Engineer: How does an antibody grip a surface where acidic and basic side chains sit side by side, with aromatic rings and flexible glycine loops between them? A charge that suits one neighbor may repel the next. The target is the ArnR1-like winged helix-turn-helix domain-containing protein from Pyrobaculum, and the binder is an antibody Fv.

Target: MIDVKDLASRITVADVAVLAVLFAYGGELAEGDLLYHVSKLGYDAELRYLWELKLVEFDAGYWRLTRRGVELLEAVDDVMKLFDRAKIRERIKAKK

Starting design, heavy chain then light chain: VH: EVQLQQSGAELVKPGASVKLSCTASGFSIADDLIHWVKQRPEQGLEWIGRIDVFNGVIRYDPKFQGKATITADTSSNSAYLQVSSLTSEDTAVYYCARDVNDKQALAYWGQGTSVTVSS VL: DIQMTQTTSSLSASLGDRVTISCRASQDISNYLNWYQQKPDGTVKLLIYYASRLDSGVPSRFSGSGSGTDYSLTISNLEQEDVATYFCQQSFSYPLTFGGGTKLEIK

Co-folded model of the target and the binder:
């Protein structure tokens, strides 16, 4: 099993968008709906790659978010909290 | 070892409801899909529905929508099937089964629970 | 809904025989086809998944074949323990559906 932190170095923002869309819609979507919502965010992602990494599962035409997929989203959330605590956006604006 | 232990036989009256249990050992029900299957006497198997316990998503055969209710309780590692408004057509053996994702098949089955609806 | 048809409802054969049980889907199910064995006591086991993949611990005298709409389960060198009812089941789309079953008896 690949460590979640190692997985983060091997995936793209588009891959994270797939996981986030699944999470936002209750953890499961039909393939067409999933791809539609991801495309509306401006991304194009490879579902097979995420399946190979065990971040999603396929079930009778539906894609399901796994525990590993949620763990990756949590790692992303931890980074975003670090951004908030470090005031990164405010510091960038201050440098004009 | 993976096991699914089901609750005991039920003798119930028409119009009542029954709630059957399915307790897992050797795995967490939150890691896989739990399905329910009905078999009437001397008849074939009918898929009722399944629950993804981790995500809380439930899917039913339309024939059982409103008739059957699938729930789960992770603290007891158990899934449940409630069958309401019982009639003689609900007299059957009810199985729970574990769907293993990389097989997309019902890899492990409980022993079945016999429900008899009788006046 | 995808209908699964097993036209042979019962089958009688001798020990050591080779038997074939057929299953037809009402539409292409792309090998999302499983086979189950139900013993007389009601015990159910997965035999074959994805049309031809043998489940762990299942004897190699069992095999699955087919594609599209037509699938088969073959039992070679029939043994007394093979007395059971055999069901095919599609996992291509919900609702999941089973064939009507083929009851195998030994003469």
């Amino acid at each position: 099993m690949i460590d979640v932190k190692d997985l983060a170095s091997r995936i793209t923002v588009a891959d994270v968008a797939v996981l986030a869309v699944l999470f936002a819609y209750g953890g499961e979507l039909a393939e067409g709906d999933l791809l539609y919502h991801v495309s509306k965010l401006g991304y194009d992602a490879e579902l097979r790659y995420l399946w190979e990494l065990k971040l999603v599962e396929f079930d009778a035409g539906y894609w399901r978010l796994t525990r590993r997929g949620v763990e990756l989203l949590e790692a992303v959330d931890d980074v975003m909290k670090l951004f908030d605590r470090a005031k990164i956006r405010e510091r960038i604006k201050a440098k004009k | 070892e993976v096991q699914l232990q089901q609750s005991g036989a039920e003798l119930v009256k028409p119009g009542a409801s029954v709630k059957l249990s399915c307790t897992a050992s050797g795995f967490s029900i939150a890691d896989d899909l739990i399905h329910w299957v009905k078999q009437r006497p001397e008849q074939g198997l009918e898929w009722i529905g399944r629950i993804d316990v981790f995500n809380g998503v439930i899917r039913y055969d339309p024939k059982f929508q409103g008739k059957a209710t699938i729930t789960a309780d992770t603290s007891s590692n158990s899934a449940y099937l409630q069958v309401s408004s019982l009639t003689s057509e609900d007299t059957a053996v009810y199985y729970c089964a574990r769907d293993v994702n990389d097989k997309q098949a019902l890899a492990y089955w409980g022993q079945g629970t016999s429900v008899t609806v009788s006046s | 809904d995808i209908q699964m048809t097993q036209t042979t409802s019962s089958l009688s054969a001798s020990l050591g025989d080779r038997v074939t049980i057929s299953c037809r889907a009402s539409q292409d199910i792309s090998n999302y086809l499983n086979w189950y064995q139900q013993k007389p006591d009601g015990t159910v086991k997965l035999l074959i998944y994805y049309a031809s993949r043998l489940d762990s611990g299942v004897p190699s005298r069992f095999s699955g074949s087919g594609s599209g709409t037509d699938y088969s389960l073959t039992i070679s060198n029939l043994e007394q323990e093979d007395v059971a009812t055999y069901f095919c089941q599609q996992s291509f789309s919900y609702p999941l559906t089973f064939g009507g079953g083929t009851k195998l008896e030994i003469k």

Analyst: Residues are numbered sequentially along each chain. Structures and outcomes alike are computed from predicted complexes, not measured, so real binding is unknown. On the target, Glu28, Glu57 and Asp59 supply negative charge, Arg64 and Arg67 positive charge, and Phe58 and Tyr62 aromatic surface. In the starting model, heavy-chain Arg50 forms salt bridges with target Glu28 and Asp59, and heavy-chain Asp31 does so with target Arg67.

Engineer: The first round pairs heavy-chain p.Phe54Glu in CDR-H2 with light-chain p.Tyr94Leu in CDR-L3. Is this variant an improvement over the starting design?

Analyst: No, it's a large step backward in the predictions, so the start remains the running best. Heavy-chain Phe54 packs against target Thr66, Arg67 and Val70. Light-chain Tyr94 hydrogen-bonds to target Asp59 and packs on Asp59, Ala60 and Tyr62. The variant's complex isn't predicted clearly enough to read new contacts. Leucine cannot make the tyrosine's side-chain hydrogen bond, which may contribute, but the two edits aren't separated.

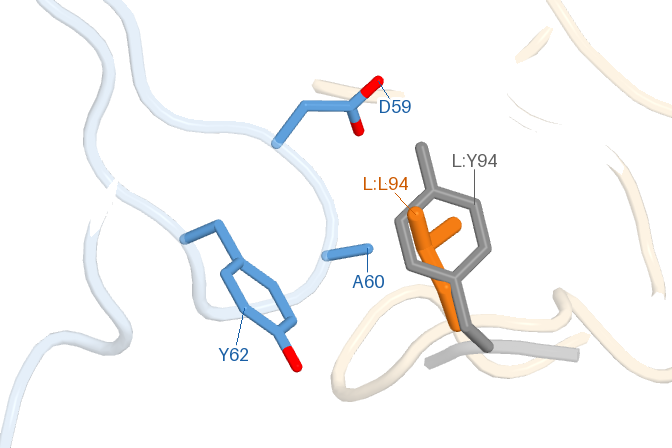
Light-chain p.Tyr94Leu near target Asp59, Ala60 and Tyr62, with the old side chain gray, the new one orange and the target's residues blue. The close-ups each come from a single predicted structure, whose polar contacts are dashed; the text counts only contacts that most of the models share.

Engineer: Suppose heavy-chain p.Arg59Trp in CDR-H2 and light-chain p.Ser91Asn in CDR-L3 were introduced. What would happen to binding?

Analyst: It would probably weaken greatly, so the running best stays. Heavy-chain Arg59 forms a salt bridge with target Glu28 and both hydrogen-bonds to and packs on target Tyr62. Light-chain Ser91 only grazes target Ala60. The new arrangement is too uncertain to interpret. Tryptophan has no positive charge to offer Glu28, a plausible part of the loss.

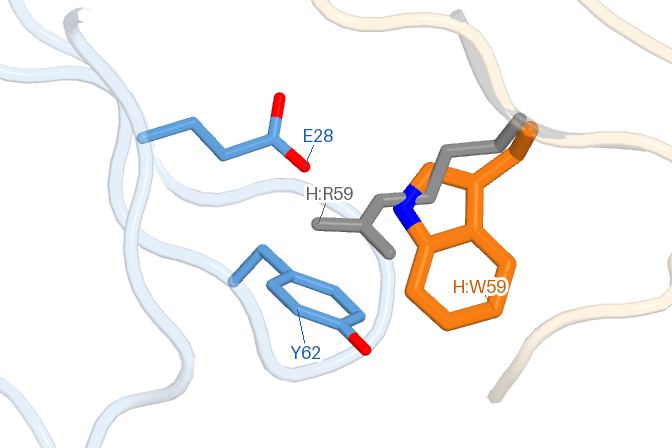
Heavy-chain p.Arg59Trp laid onto the earlier design's pose, beside target Glu28 and Tyr62.

Engineer: I'd welcome your opinion on heavy-chain p.Asn55His in CDR-H2 with light-chain p.Phe92Gln in CDR-L3. Is predicted affinity pushed up or down?

Analyst: Up, plainly; both edits carry forward into the running best. Heavy-chain Asn55 hydrogen-bonds to the backbone of target Gly27 and Leu65. His55 keeps the bond to Leu65's backbone and packs on both residues. Light-chain Phe92 has only slight contact with target Ala60 and Gly61, whereas Gln92 gains a backbone-to-backbone hydrogen bond with Gly61. Histidine's larger ring may help cover the glycine loop, but either edit could be responsible.

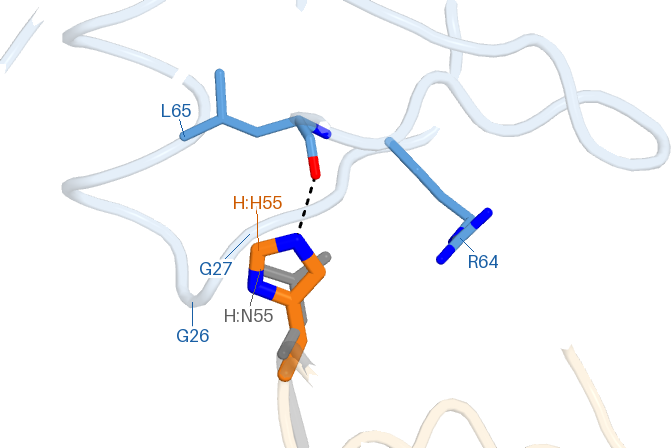
Heavy-chain p.Asn55His beside target Gly26, Gly27, Arg64 and Leu65.

Engineer: Three light-chain edits come next: p.Tyr32Phe in CDR-L1, and p.Ser93Arg and p.Leu96Val in CDR-L3. Is that an improvement over the running best?

Analyst: No, it's predicted to be far worse, and none is kept. Light-chain Tyr32 packs on target Phe58, while Ser93 and Leu96 lie at the edge of the contact, near Ala60. No trustworthy placement emerges for the variant. Phenylalanine keeps the aromatic ring and loses only the hydroxyl, so the contacts don't explain so large a drop.

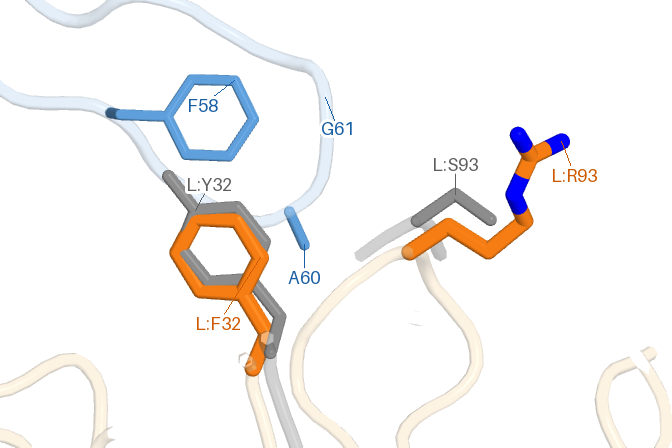
Light-chain p.Tyr32Phe and p.Ser93Arg near target Phe58, Ala60 and Gly61.

Engineer: Suppose heavy-chain p.Leu33Val in CDR-H1, heavy-chain p.Arg50Val in CDR-H2 and light-chain p.Tyr94Phe in CDR-L3 were introduced together. What then?

Analyst: Binding would probably weaken severely, and the running best is unchanged. Heavy-chain Leu33 packs on target Arg64, and Arg50 bridges Glu28 and Asp59. Light-chain Tyr94 hydrogen-bonds to Asp59. The model gives no dependable view of the replacements. Valine at position 50 cannot form either salt bridge, a likely cost, though the round doesn't isolate it.

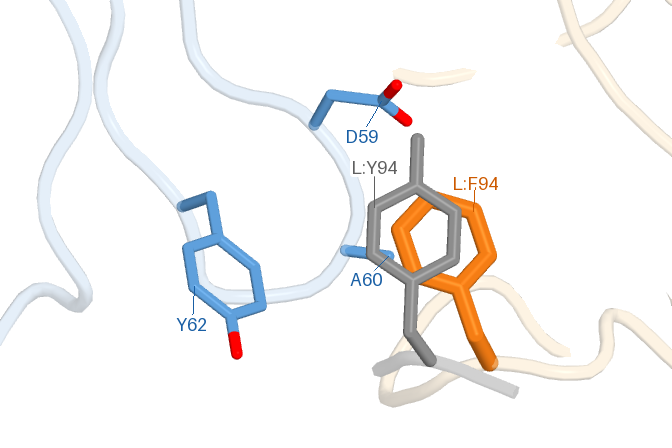
Light-chain p.Tyr94Phe beside target Asp59, Ala60 and Tyr62.

Engineer: Now heavy-chain p.Leu33Gln in CDR-H1 and p.Arg50His in CDR-H2. Up or down?

Analyst: Down, by a wide margin in the predictions; neither edit is kept. The same two heavy-chain positions lose their packing on target Arg64 and their salt bridges to Glu28 and Asp59, with no reliable new pose to show what replaces them. Histidine is shorter than arginine and often uncharged, so it may be a poor substitute between two acids. Glutamine's part remains unknown.

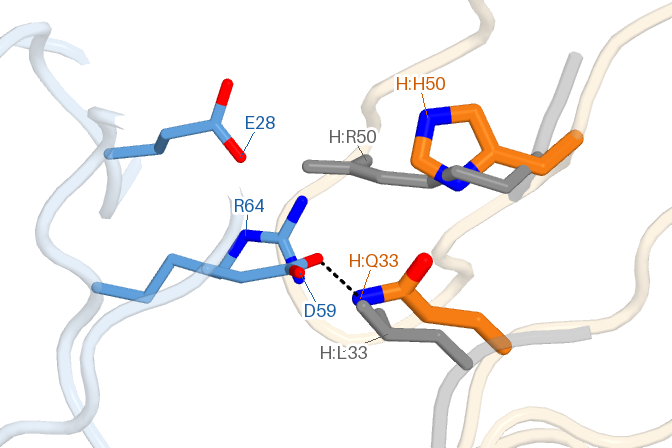
Heavy-chain p.Leu33Gln and p.Arg50His near target Glu28, Asp59 and Arg64.

Engineer: Is the variant with heavy-chain p.Leu33Val in CDR-H1, heavy-chain p.Gln104Leu in CDR-H3 and light-chain p.Ser93Leu in CDR-L3 an improvement?

Analyst: No, it's expected to be much worse, and the running best stands. Heavy-chain Gln104 packs on target Phe58, Leu33 on Arg64, and light-chain Ser93 makes only marginal contact with Ala60 and Gly61. The predicted complex is too unsettled to show the new contacts. Leucine gives up glutamine's polar group, but the old contact there is packing, so the cause stays open.

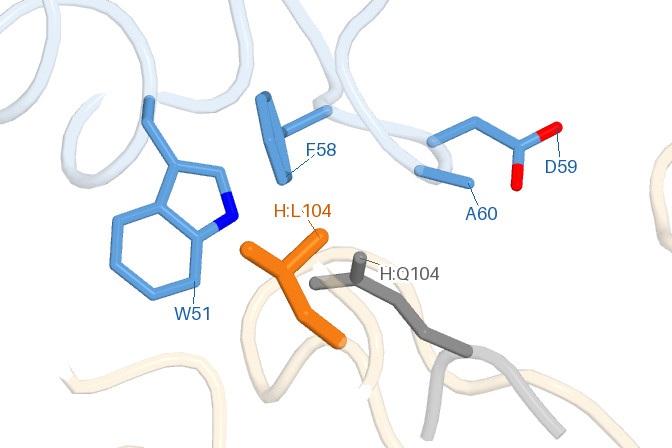
Heavy-chain p.Gln104Leu near target Trp51, Phe58, Asp59 and Ala60.

Engineer: Suppose heavy-chain p.Asp102Glu in CDR-H3 joined light-chain p.Ser30Gly in CDR-L1 and p.Ser93Lys in CDR-L3. What would happen?

Analyst: Binding would likely improve by a large margin, and all three edits enter the running best. Heavy-chain Asp102 has no steady contact; Glu102 forms a salt bridge with target Lys54. Its longer side chain may make that reach possible. Nearby, heavy-chain Asn101 trades its hydrogen bond to Glu57 for ones to Trp51 and the backbone of Phe58, and Gln104 shifts its packing from Phe58 to Trp51. Light-chain Gly30 makes no steady contact and Lys93 still only skims Ala60 and Gly61. Credit belongs to the set.

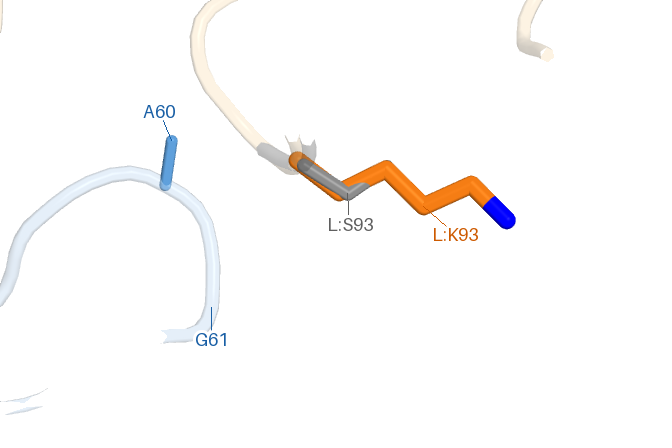
Light-chain p.Ser93Lys beside target Ala60 and Gly61.

Engineer: What about heavy-chain p.Asp52Arg in CDR-H2 with heavy-chain p.Glu102Leu in CDR-H3? Up or down?

Analyst: Down, and steeply, by prediction; both are dropped. Heavy-chain Asp52 forms a salt bridge with target Arg64 despite sitting near the like-charged Glu28. Glu102 holds Lys54. No new contacts can be read with confidence. Arginine would put positive charge near Arg64, and leucine cannot pair with Lys54, so lost charge matching is a reasonable suspicion.

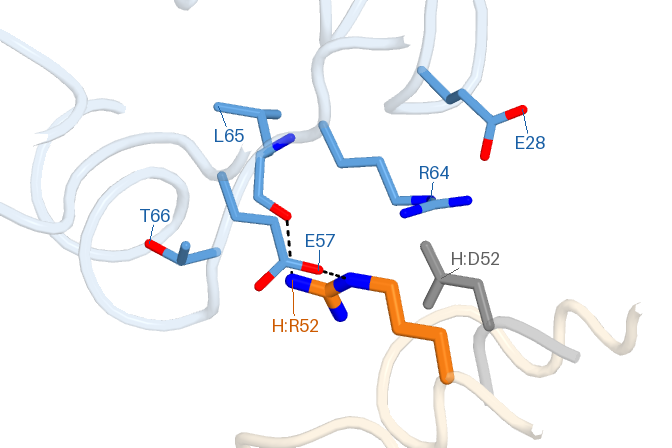
Heavy-chain p.Asp52Arg near target Glu28, Glu57, Arg64, Leu65 and Thr66.

Engineer: Is a variant with heavy-chain p.Asp52Ala and p.His55Ser in CDR-H2, plus heavy-chain p.Gln104Ser in CDR-H3, an improvement over the running best?

Analyst: No, it's a major step backward in the model, so nothing changes. Heavy-chain Asp52 pairs with target Arg64, His55 packs on Gly27 and Leu65, and Gln104 packs on Trp51 and hydrogen-bonds to Phe58's backbone. The variant's own interface can't be resolved. All three replacements are smaller, which probably sacrifices contact, but their shares can't be told apart.

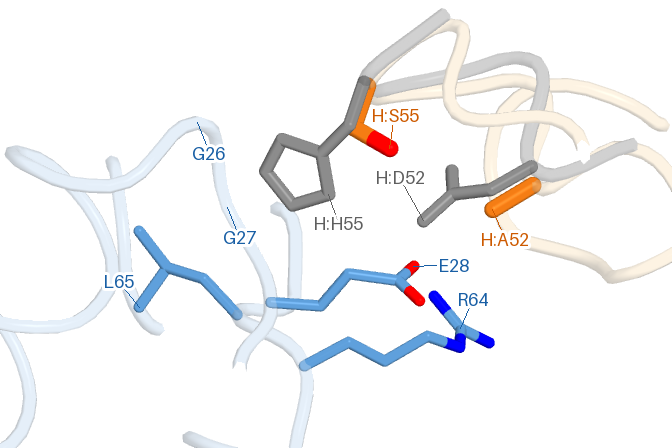
Heavy-chain p.His55Ser and p.Asp52Ala near target Gly26, Gly27, Glu28, Arg64 and Leu65.

Engineer: Suppose heavy-chain p.Phe54Val in CDR-H2 and light-chain p.Leu96Arg in CDR-L3 were introduced. How would binding respond?

Analyst: It would probably weaken, plainly though not drastically, and the running best holds. Heavy-chain Phe54 packs on target Arg67 and Val70; Val54 keeps only Arg67. Light-chain Leu96 is peripheral, yet Arg96 gains a salt bridge with Asp59. Elsewhere, heavy-chain Arg59 loses its hydrogen bond to Tyr62, Gln104 its packing on Trp51, and light-chain Gln92 its bond to Gly61. Valine's smaller surface may matter, and the added salt bridge evidently doesn't make up the difference.

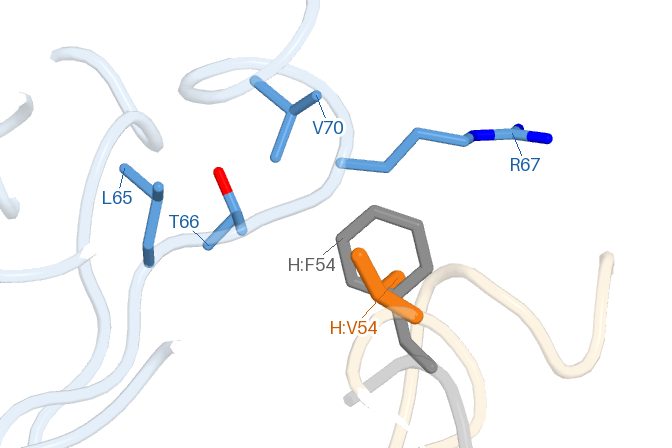
Heavy-chain p.Phe54Val near target Leu65, Thr66, Arg67 and Val70.

Engineer: Do heavy-chain p.Leu33Glu in CDR-H1 and p.Arg59Met in CDR-H2 push predicted affinity up or down?

Analyst: Down, heavily; neither is carried forward. Heavy-chain Leu33 now packs on target Asp59 and Arg64, while Arg59 still pairs with Glu28 and contacts Tyr62. The replacements have no well-defined positions. Glutamate brings negative charge toward Asp59, and methionine removes the positive charge facing Glu28; either could plausibly hurt.

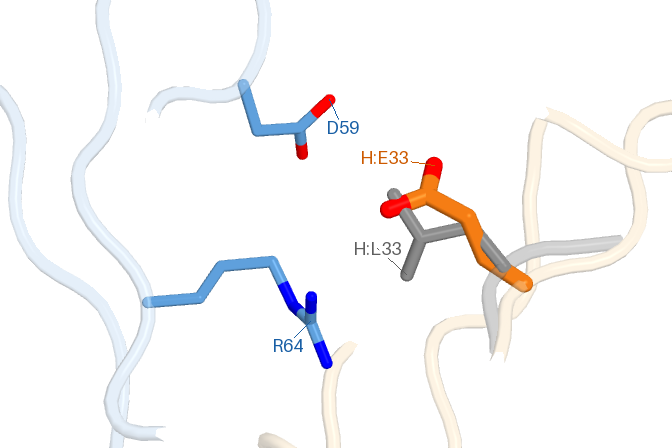
Heavy-chain p.Leu33Glu laid onto the earlier design's pose, beside target Asp59 and Arg64.

Engineer: Is the combination of heavy-chain p.Leu33Met in CDR-H1, heavy-chain p.Asn101Asp in CDR-H3 and light-chain p.Tyr32Ala in CDR-L1 an improvement?

Analyst: No, it's forecast to be far worse, and the running best remains. Heavy-chain Asn101 hydrogen-bonds to target Trp51 and Phe58's backbone and packs on Glu57. Light-chain Tyr32 packs on Phe58. What the new side chains do is unclear from the prediction. Aspartate would add negative charge beside Glu57, and alanine removes an aromatic ring, so there are several candidate causes and no way to rank them.

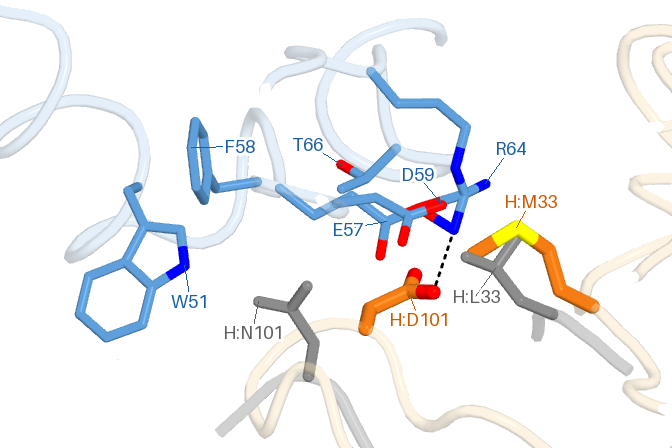
Heavy-chain p.Asn101Asp and p.Leu33Met near target Trp51, Glu57, Phe58, Asp59, Arg64 and Thr66.

Engineer: Suppose heavy-chain p.His55Trp in CDR-H2 came with light-chain p.Lys93Arg and p.Tyr94Thr in CDR-L3. What would happen?

Analyst: Binding would probably weaken by a plain margin, so all three are set aside. Heavy-chain Trp55 keeps the hydrogen bond to target Leu65's backbone and widens its packing to Phe23, Gly26, Gly27, Leu65 and Val70. Light-chain Arg93 touches little more than Lys93 does. Thr94 retains the backbone bond to Ala60 but loses the hydrogen bond to Asp59 and the packing on Asp59, Ala60 and Tyr62. That loss may outweigh tryptophan's added contact.

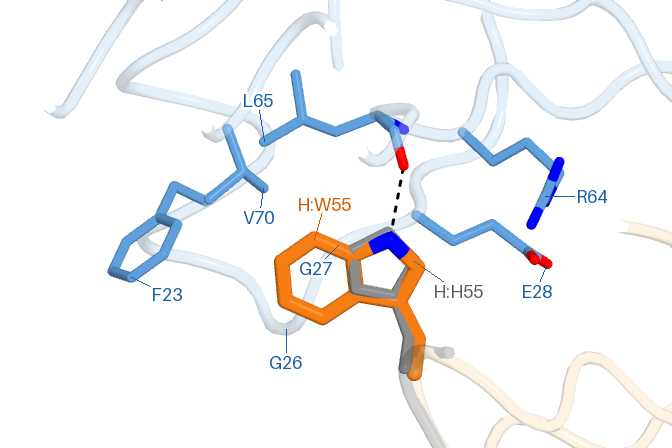
Heavy-chain p.His55Trp near target Phe23, Gly26, Gly27, Glu28, Arg64, Leu65 and Val70.

Engineer: And heavy-chain p.Ile58Ala in CDR-H2 with heavy-chain p.Asp99His in CDR-H3? Up or down?

Analyst: Up, plainly, in the predictions; both edits join the running best. Heavy-chain position 58 has no steady target contact before or after. Asp99 sits close to the like-charged target Asp59, while His99 makes no steady contact. Relief of that repulsion is a sensible inference, though alanine's contribution isn't isolated.

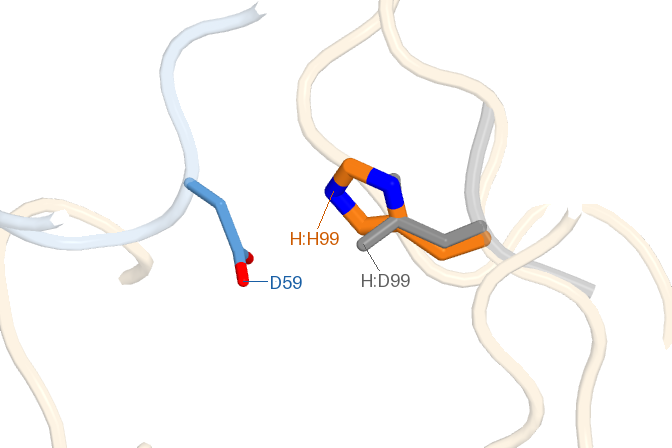
Heavy-chain p.Asp99His beside target Asp59.

Engineer: Which design is best overall, and how does it differ from the start?

Analyst: It is the variant from that round, predicted to bind far better than the start. It carries heavy-chain p.Asn55His, p.Ile58Ala, p.Asp99His and p.Asp102Glu, and light-chain p.Ser30Gly, p.Phe92Gln and p.Ser93Lys.

Final design, heavy chain then light chain: VH: EVQLQQSGAELVKPGASVKLSCTASGFSIADDLIHWVKQRPEQGLEWIGRIDVFHGVARYDPKFQGKATITADTSSNSAYLQVSSLTSEDTAVYYCARHVNEKQALAYWGQGTSVTVSS VL: DIQMTQTTSSLSASLGDRVTISCRASQDIGNYLNWYQQKPDGTVKLLIYYASRLDSGVPSRFSGSGSGTDYSLTISNLEQEDVATYFCQQSQKYPLTFGGGTKLEIK

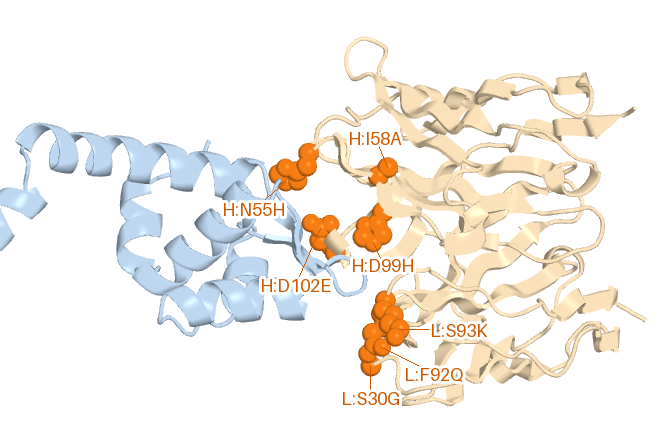
The whole final complex, with the target pale blue, the binder pale orange and the side chains that differ from the start as orange spheres.

Engineer: What, then, does this target want from a binder?

Analyst: The predictions favor matched charge. On the heavy chain, that means arginine at 50 and 59 for target Glu28, with Arg50 also serving Asp59; aspartate at 31 for Arg67 and at 52 for Arg64; and glutamate at 102 for Lys54. Avoid acids close to target Asp59 or Glu57 unless they have a basic partner.

They also favor shape and polarity in particular places. Heavy-chain Phe54 suits the patch around Arg67 and Val70, His55 suits the Gly27 and Leu65 loop, and polar Asn101 and Gln104 suit Trp51 and Phe58. Light-chain Tyr94, with both ring and hydroxyl, serves Asp59 and Tyr62, and Tyr32 covers Phe58. Every replacement tried at heavy-chain Leu33 or light-chain Tyr94 accompanies a loss, but always with other edits, so keeping them is prudent rather than proven. Extra contact or one new salt bridge is no guarantee of a better design if established contacts are lost.